# Shaping a minibinder against streptothricin hydrolase

The surface this binder covers on bacterial streptothricin hydrolase is made of short helical stretches and neighbouring loops, with a mixture of hydrophobic and polar side chains. The binder has 68 residues, including two helices and loops that lie against the enzyme.

Target sequence: MIDKTALVIVDTQSIITYHSYHGEEIVDKISSLQAKARQLNVPVLFIQHIGPAGSPFEEGAHMTEIHPNIAPLEGEIVIKKTACDAFYETTLHQELLNRGIEHLIIVGFQTQFCIDTACRSAVSHGYEVTLVGDCHSTANTPTLNAISIIDHHNETLNGLGTQHHNITVKDSSEIFASEPR

Starting binder: MSKEELDKLAEEFLDVFLAYEEGNKEKAKGFSAKKLGDNPEDIKEFAKLFSKKAKERGISVNLYSFIR

This is the structural model for those sequences.
Amino acid sequence: MIDKTALVIVDTQSIITYHSYHGEEIVDKISSLQAKARQLNVPVLFIQHIGPAGSPFEEGAHMTEIHPNIAPLEGEIVIKKTACDAFYETTLHQELLNRGIEHLIIVGFQTQFCIDTACRSAVSHGYEVTLVGDCHSTANTPTLNAISIIDHHNETLNGLGTQHHNITVKDSSEIFASEPR
Amino acid sequence: MSKEELDKLAEEFLDVFLAYEEGNKEKAKGFSAKKLGDNPEDIKEFAKLFSKKAKERGISVNLYSFIR
Repeated sequence: MIDKTALVIVDTQSIITYHSYHGEEIVDKISSLQAKARQLNVPVLFIQHIGPAGSPFEEGAHMTEIHPNIAPLEGEIVIKKTACDAFYETTLHQELLNRGIEHLIIVGFQTQFCIDTACRSAVSHGYEVTLVGDCHSTANTPTLNAISIIDHHNETLNGLGTQHHNITVKDSSEIFASEPR
Repeated sequence: MSKEELDKLAEEFLDVFLAYEEGNKEKAKGFSAKKLGDNPEDIKEFAKLFSKKAKERGISVNLYSFIR
């Protein structure tokens, strides 16, 4: 039900975006979903990764800010995290419960780190998950290029879950689409 | 920032990342991510330089390794 759905935008921060494969194109798609969510009164929540003072991700550095093209509106919550799991030692679960949320639409960065972890942790916390398969990305590694990592995760995560809740991978064009088709 | 300044900062950023992975935070002394201002073009160029340097060294950069 759309009235129990939230859009969760994970770590879509300037440096992470520009470091990631097609990061700016991903931001454009996220911006479109964000606009649709707002039109439909679907809550938009932001997750922001921060590191300790003196580190590259220290709070207050401009490169770690949420990307300006998807800046939060007044009243939209930004949840700061220090671990890959967006639920670990954050208020995310409580904020979702307070809003009566049962279904998360997850977008952002990085595919094999915080996106992977958020999807799996959300299912374990009792949420239904839609991963937007064309709205997450990552950087190349020495062993795998970004495209392979993205494709592998979309294949592996799709249908993964428990007897009660799972992850479904959908294309951005399917999100908030009117029914019947 | 000049291209030379961005290049130097990207090298320092990568060195700090590697120092933290080695458990040697003392090598990161004096680094500040705030040296890079709010100019979007500088941030983009910095990210490109950082990515290129990591690839040239054959390392996988886990941007989240600073959680401790």

All structures and outcomes here come from computer modelling, not measurement. Each trial is compared with the reference, the best design so far, which initially is the starting binder. Substituted residues belong to the binder, and the residues they contact belong to the target.

## K34I and Y64T

What happens when two loop residues become β-branched?

Computed binding goes down. Ile34 loses lysine's contacts with Glu58, Gly60 and Ala61. Tyr64 hydrogen-bonds to Asp11 and the Gln110 backbone among several other contacts, whereas Thr64, probably too short, reaches only Phe113.

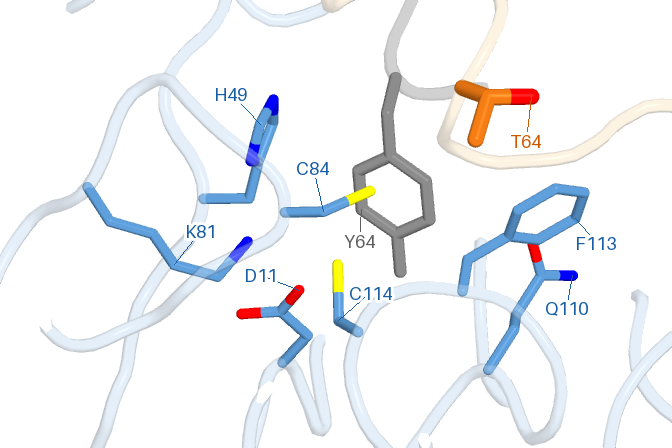
Y64T near Asp11, Gln110 and Phe113, with the old side chain gray, the new one orange and target residues blue. The close-ups each come from a single predicted structure, whose polar contacts are dashed; some don't hold up in repeat predictions, and the text doesn't count them.

## V16I and A33L

How do slightly larger aliphatic side chains fare?

The variant scores below the reference. In the first helix, Ile16 loses valine's contact with Pro56. Leu33 reaches Met63 but gives up alanine's Pro56 contact and backbone hydrogen bond to Glu58, suggesting limited room there.

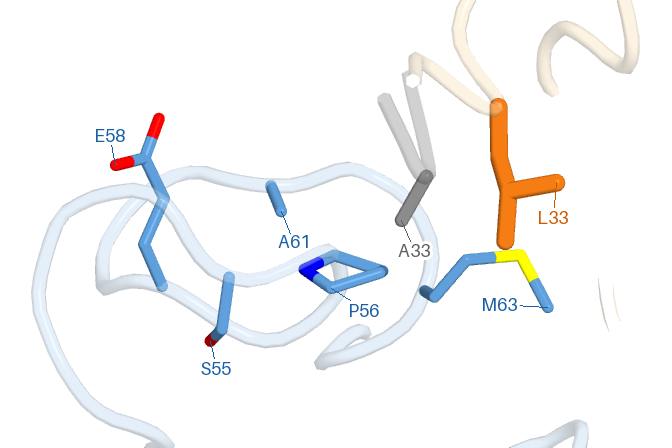
A33L near Pro56, Glu58 and Met63.

## K34Y and I59Y

What do two loop tyrosines do?

The modelled interface deteriorates sharply. Lys34 lies along Glu58, Gly60 and Ala61, and Ile59 only grazes Pro142. The variant cannot be placed reliably on the target, so contacts offer no explanation.

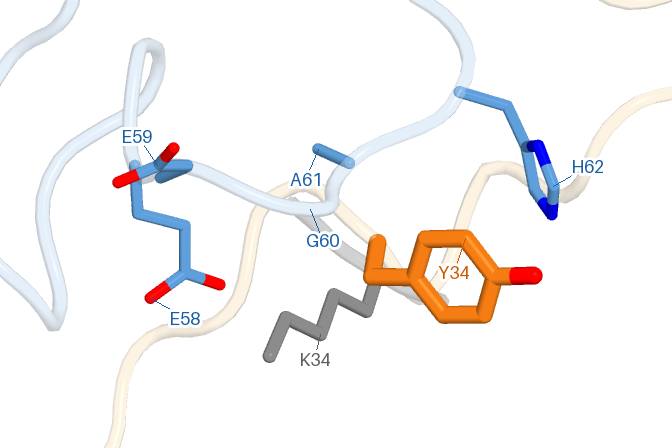
K34Y, laid onto the earlier design's pose, near Glu58, Gly60 and Ala61.

## S32H and P40I

What follows from changing a loop serine and a second-helix proline?

Computed binding hardly moves. His32 drops serine's hydrogen bond to Glu58, while Ile40 meets Tyr18 and Pro68, where proline makes no lasting contact. Loss and gain may cancel.

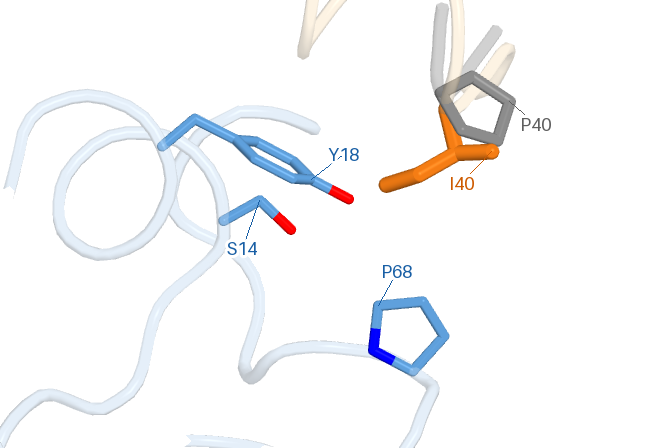
P40I near Tyr18 and Pro68.

## S60Q and Y64H

How do glutamine and histidine behave in the final loop?

The design scores level with the reference. Gln60 touches Thr141 and Pro142, as serine does. His64 loses the bond to the Gln110 backbone but still hydrogen-bonds to Asp11 and packs against His49 and Cys114, so another polar ring seems tolerated.

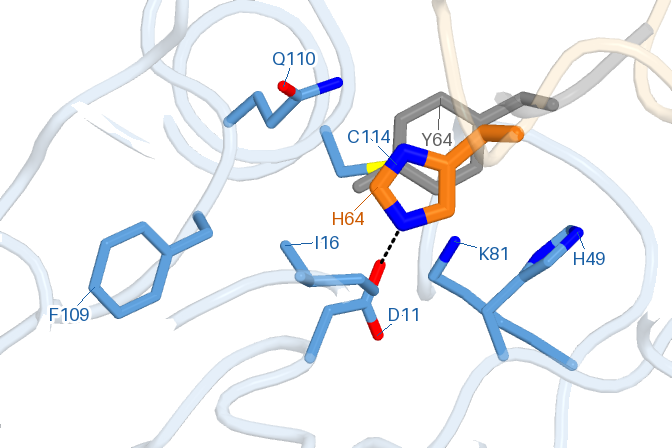
Y64H near Asp11, His49 and Gln110.

## L63F and I67S

What if one loop residue grows and another shrinks?

Computed binding goes up greatly, and this design becomes the reference. Phe63 keeps leucine's contacts with Ile16, His19 and Phe57 and adds Ile15 and Gln110, plausibly filling this largely hydrophobic patch better. Ser67 touches Ala83, as isoleucine does. Elsewhere, the binder's Lys34 gains a salt bridge to Glu58, and its Tyr64 loses the Asp11 bond.

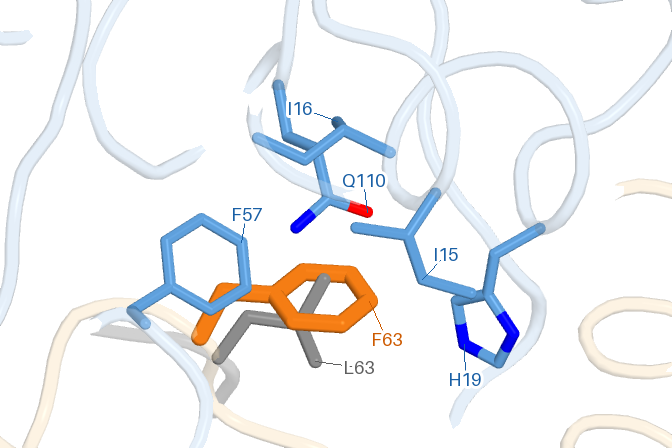
L63F near Ile15, Ile16, His19 and Phe57.

## F31L and G37H

What comes of altering the loop between the helices?

The variant is expected to be a much weaker binder. Phe31 rests on Ser55 and Pro56, a contact leucine fails to hold, perhaps for want of a flat ring. His37, like glycine, only brushes His62.

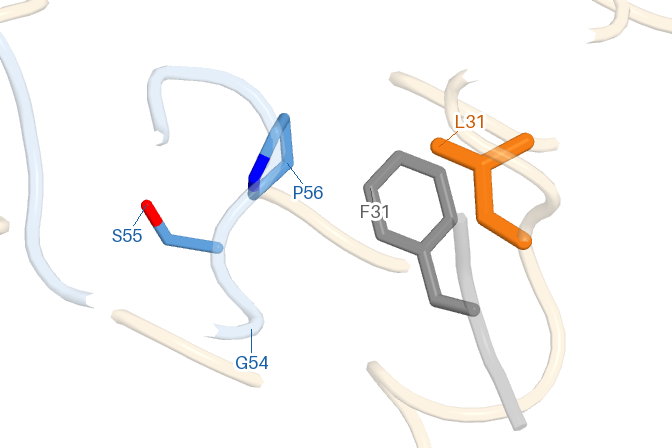
F31L near Ser55 and Pro56.

## F46V and S67L

How does a smaller helix residue combine with a larger loop residue?

This pair scores far below the reference. Val46 loses phenylalanine's hydrophobic contacts with Ile15 and Met63. Leu67 leaves serine's place beside Ala83 for Ile16, His49 and Phe57. The whole binder shifts, and either substitution could be responsible.

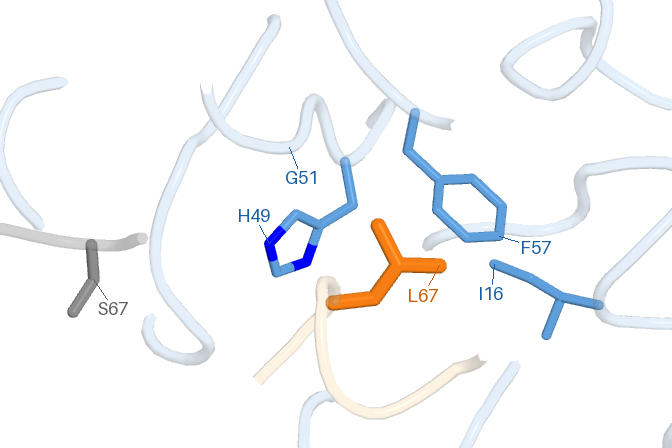
S67L near Ile16, His49 and Phe57, with the old binder laid onto the new pose.

## Y20W and D38P

What do tryptophan in the first helix and proline in the following loop bring?

The modelled interface improves, and both carry forward into the new reference. Tyr20 touches only Ser55, while Trp20 spreads across Pro52, Gly54 and Ser55 and hydrogen-bonds to the Gly54 backbone. A broad ring with an NH donor should suit such exposed backbone. Pro38 retains aspartate's His62 contact and may stiffen the loop.

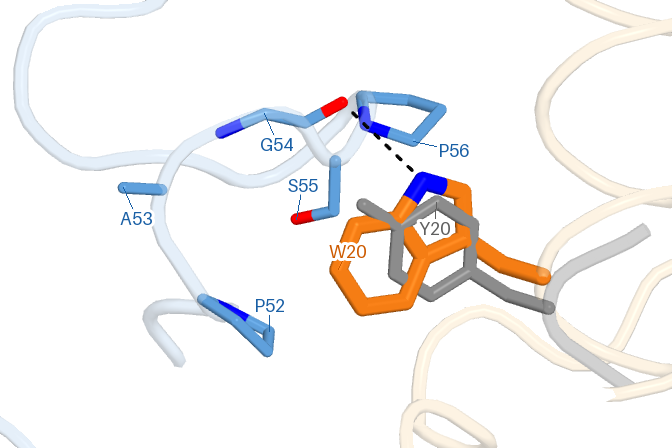
Y20W near Pro52, Gly54 and Ser55.

## F31V and F63L

What happens when two phenylalanines become aliphatic?

Computed binding falls steeply. Val31 slips off Ser55 and Pro56 and merely skims Gly54. Leu63 keeps Ile16, His19 and Phe57 but loses Ile15 and Gln110. The binder's Trp20 also loses its hydrogen bond.

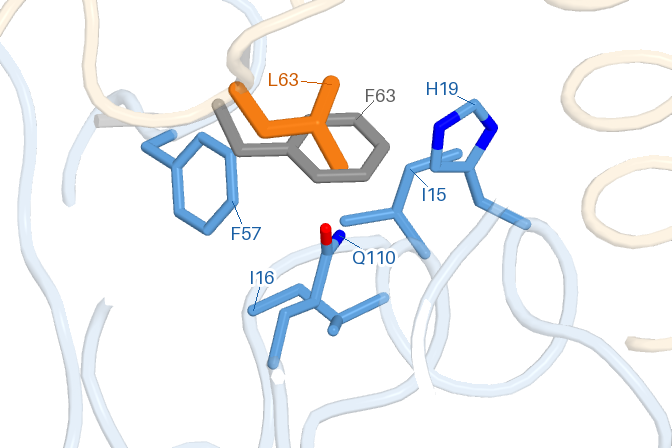
F63L near Ile15, Phe57 and Gln110.

## F31V and N62A

How does the same valine fare with a different partner?

The result again scores far below the reference. Ala62 preserves asparagine's contact with Phe113, while Val31 leaves Ser55 and Pro56 and the binder's Trp20 lets go of Gly54. The missing ring at 31 is the likelier cause, though it is never tested alone.

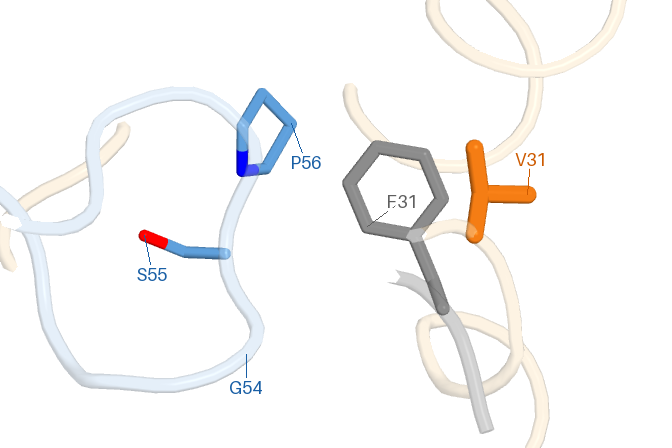
F31V near Gly54, Ser55 and Pro56.

## S51D and S60Q

What is the effect of exchanging two serines for larger polar residues?

Computed binding is essentially unchanged. In the second helix, Asp51 keeps serine's hydrogen bond to His19 and also packs against it. Gln60 stays on Thr141 and Pro142, so both appear to fill the same roles as before.

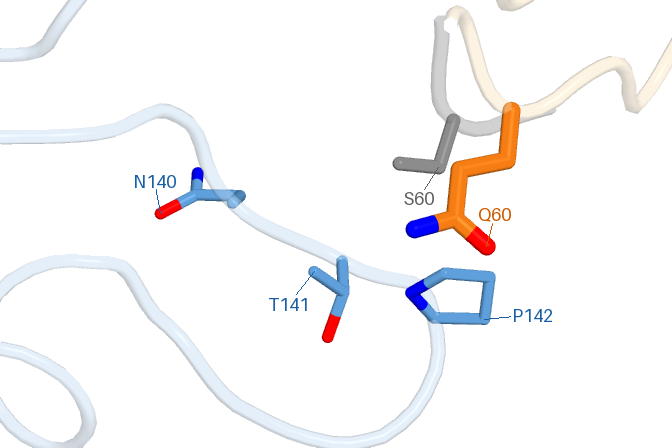
S60Q near Thr141 and Pro142.

## L36A and Y64F

What follows from trimming a leucine and removing a hydroxyl?

The modelled interface deteriorates greatly. Ala36 retains little of leucine's packing against Met63. Phe64 keeps tyrosine's packing but loses its hydrogen bond to the Gln110 backbone. Histidine loses that bond without evident cost, so the cause may be the shortened residue 36, the lack of any polar group at 64, or both.

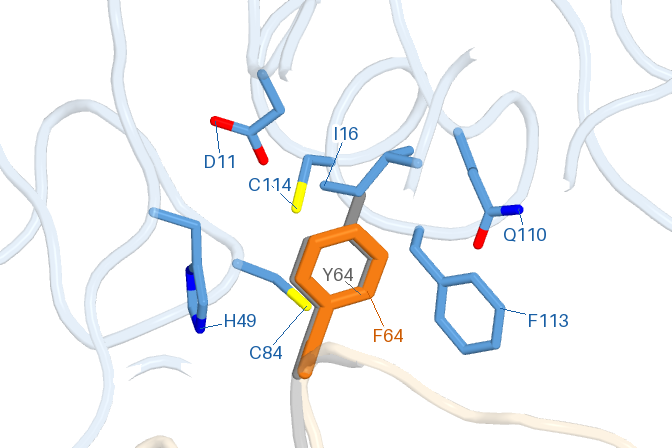
Y64F near His49, Gln110 and Phe113.

## P40Q and A54E

What do longer polar side chains do on the second helix?

This design is expected to be a stronger binder and becomes the reference. Neither original residue holds a steady contact. Gln40 hydrogen-bonds to Ser14 and Tyr18 and touches Pro68, while Glu54 hydrogen-bonds to His19 as the binder's Ser51 releases it. Both seem to have the length needed to reach these polar partners.

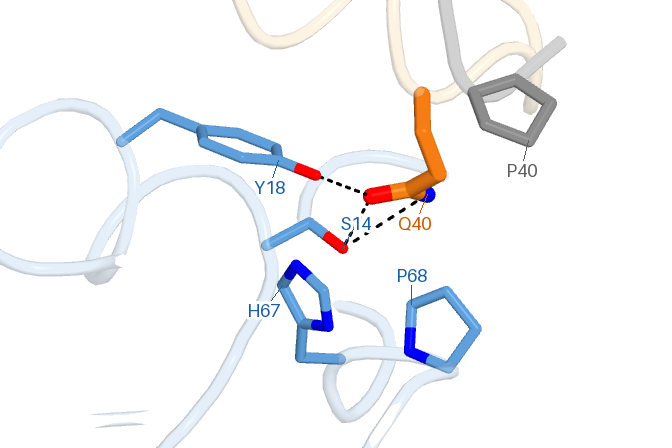
P40Q near Ser14, Tyr18 and Pro68.

## F17L and F63H

How do leucine and histidine compare with phenylalanine at these sites?

Computed binding goes down. Leu17, in the first helix, keeps Pro56 but loses Phe57 and Met63. His63 keeps His19 and Phe57 but loses Ile16. A smaller side chain and a more polar ring probably cover this hydrophobic surface less well.

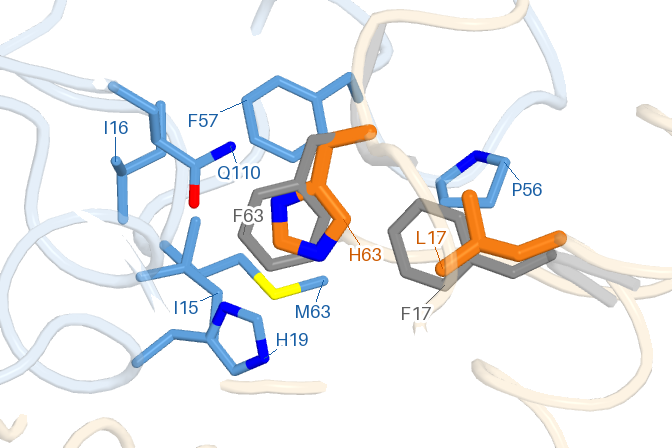
F63H and F17L near Ile16, Pro56, Phe57 and Met63.

## S60T and S67Y

What if two loop serines give way to other hydroxyl-bearing residues?

The variant scores about the same as the reference. Thr60 swaps contact with Thr141 for a hydrogen bond to the Asn140 backbone. Tyr67 reaches Pro52, whereas serine only grazes Thr82 and Ala83. These new contacts bring no evident benefit.

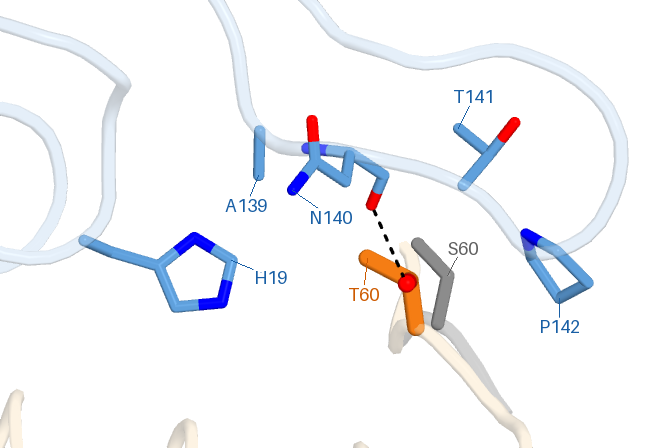
S60T near Asn140 and Thr141.

## F31L and E54P

What does leucine at 31 do alongside a proline in the second helix?

Computed binding drops sharply. Leu31 again loses Ser55 and Pro56, and the binder's Val16 and Phe17 also come away from Pro56. Pro54 forfeits glutamate's hydrogen bond to His19 and may distort the helix.

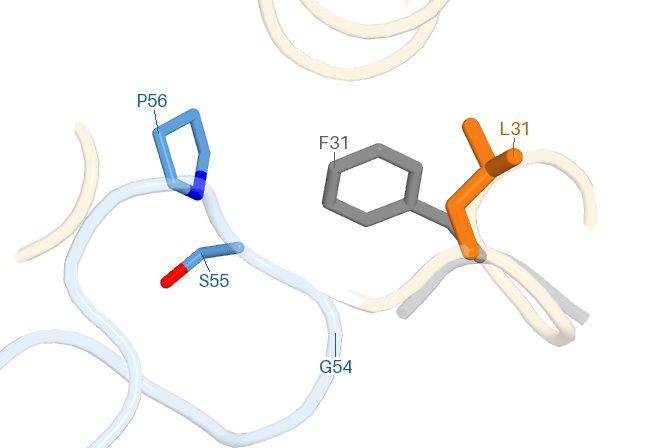
F31L near Gly54, Ser55 and Pro56.

## A33L and I43F

How does the interface take extra bulk at these positions?

The design scores far below the reference. Leu33 loses alanine's backbone bond to Glu58 and sits only loosely against Pro56 and Ala61. Phe43 keeps isoleucine's contacts with Ser14, Tyr18 and Met63 and adds His62. The binder's Phe17 loses Pro56 and Phe57, suggesting that the bulk disturbs nearby packing.

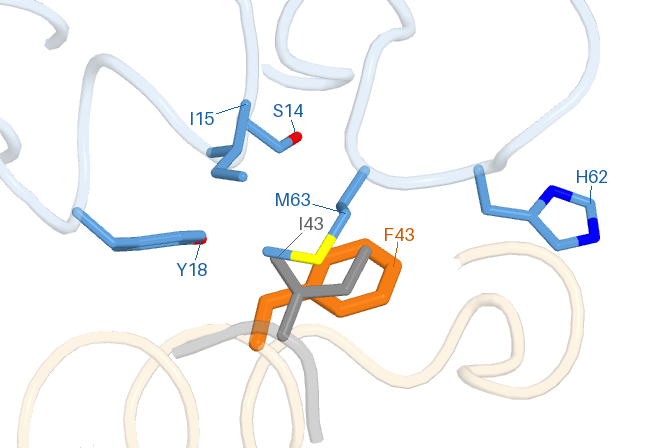
I43F near Ser14, Tyr18, His62 and Met63.

## The final design

The best design carries Y20W, D38P, P40Q, A54E, L63F and I67S. It is expected to be a much stronger binder than the start, and its interface is predicted with confidence.

Final binder: MSKEELDKLAEEFLDVFLAWEEGNKEKAKGFSAKKLGPNQEDIKEFAKLFSKKEKERGISVNFYSFSR

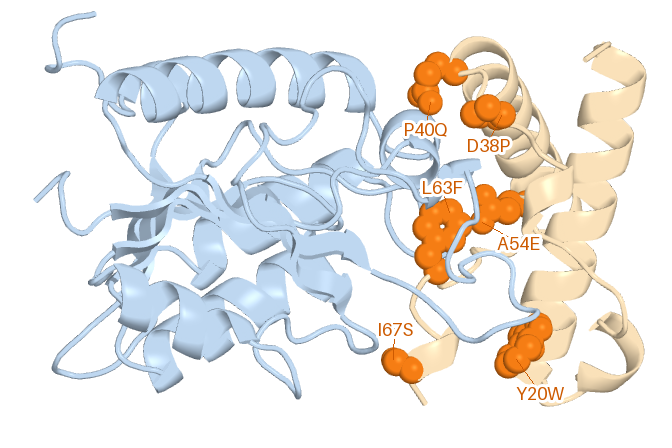
The final complex, with the target pale blue, the binder pale orange and side chains that differ from the start as orange spheres.

## What this target wants

The predictions favor aromatic cover for the target's loop from Pro52 to Phe57, supplied by the binder's Phe17, Trp20 and Phe31. They also favor hydrophobic binder residues Leu36, Ile43 and Phe46 around the target's Met63, and a binder phenylalanine at 63 against Ile16, His19 and Phe57.

Binder position 64 appears to suit a polar ring, either tyrosine or histidine. Long polar side chains at 40 and 54 supply hydrogen bonds to the target's Ser14, Tyr18 and His19, while binder position 60 tolerates several polar residues.

Since substitutions come in pairs, individual effects remain inferences. The predictions argue most consistently against replacing the binder's Phe31 with leucine or valine, or enlarging its Ala33 to leucine at the expense of the backbone bond to the target's Glu58. Designs that shrink binder residue 17, 36, 46 or 63, or replace Lys34 with isoleucine or tyrosine, also score lower.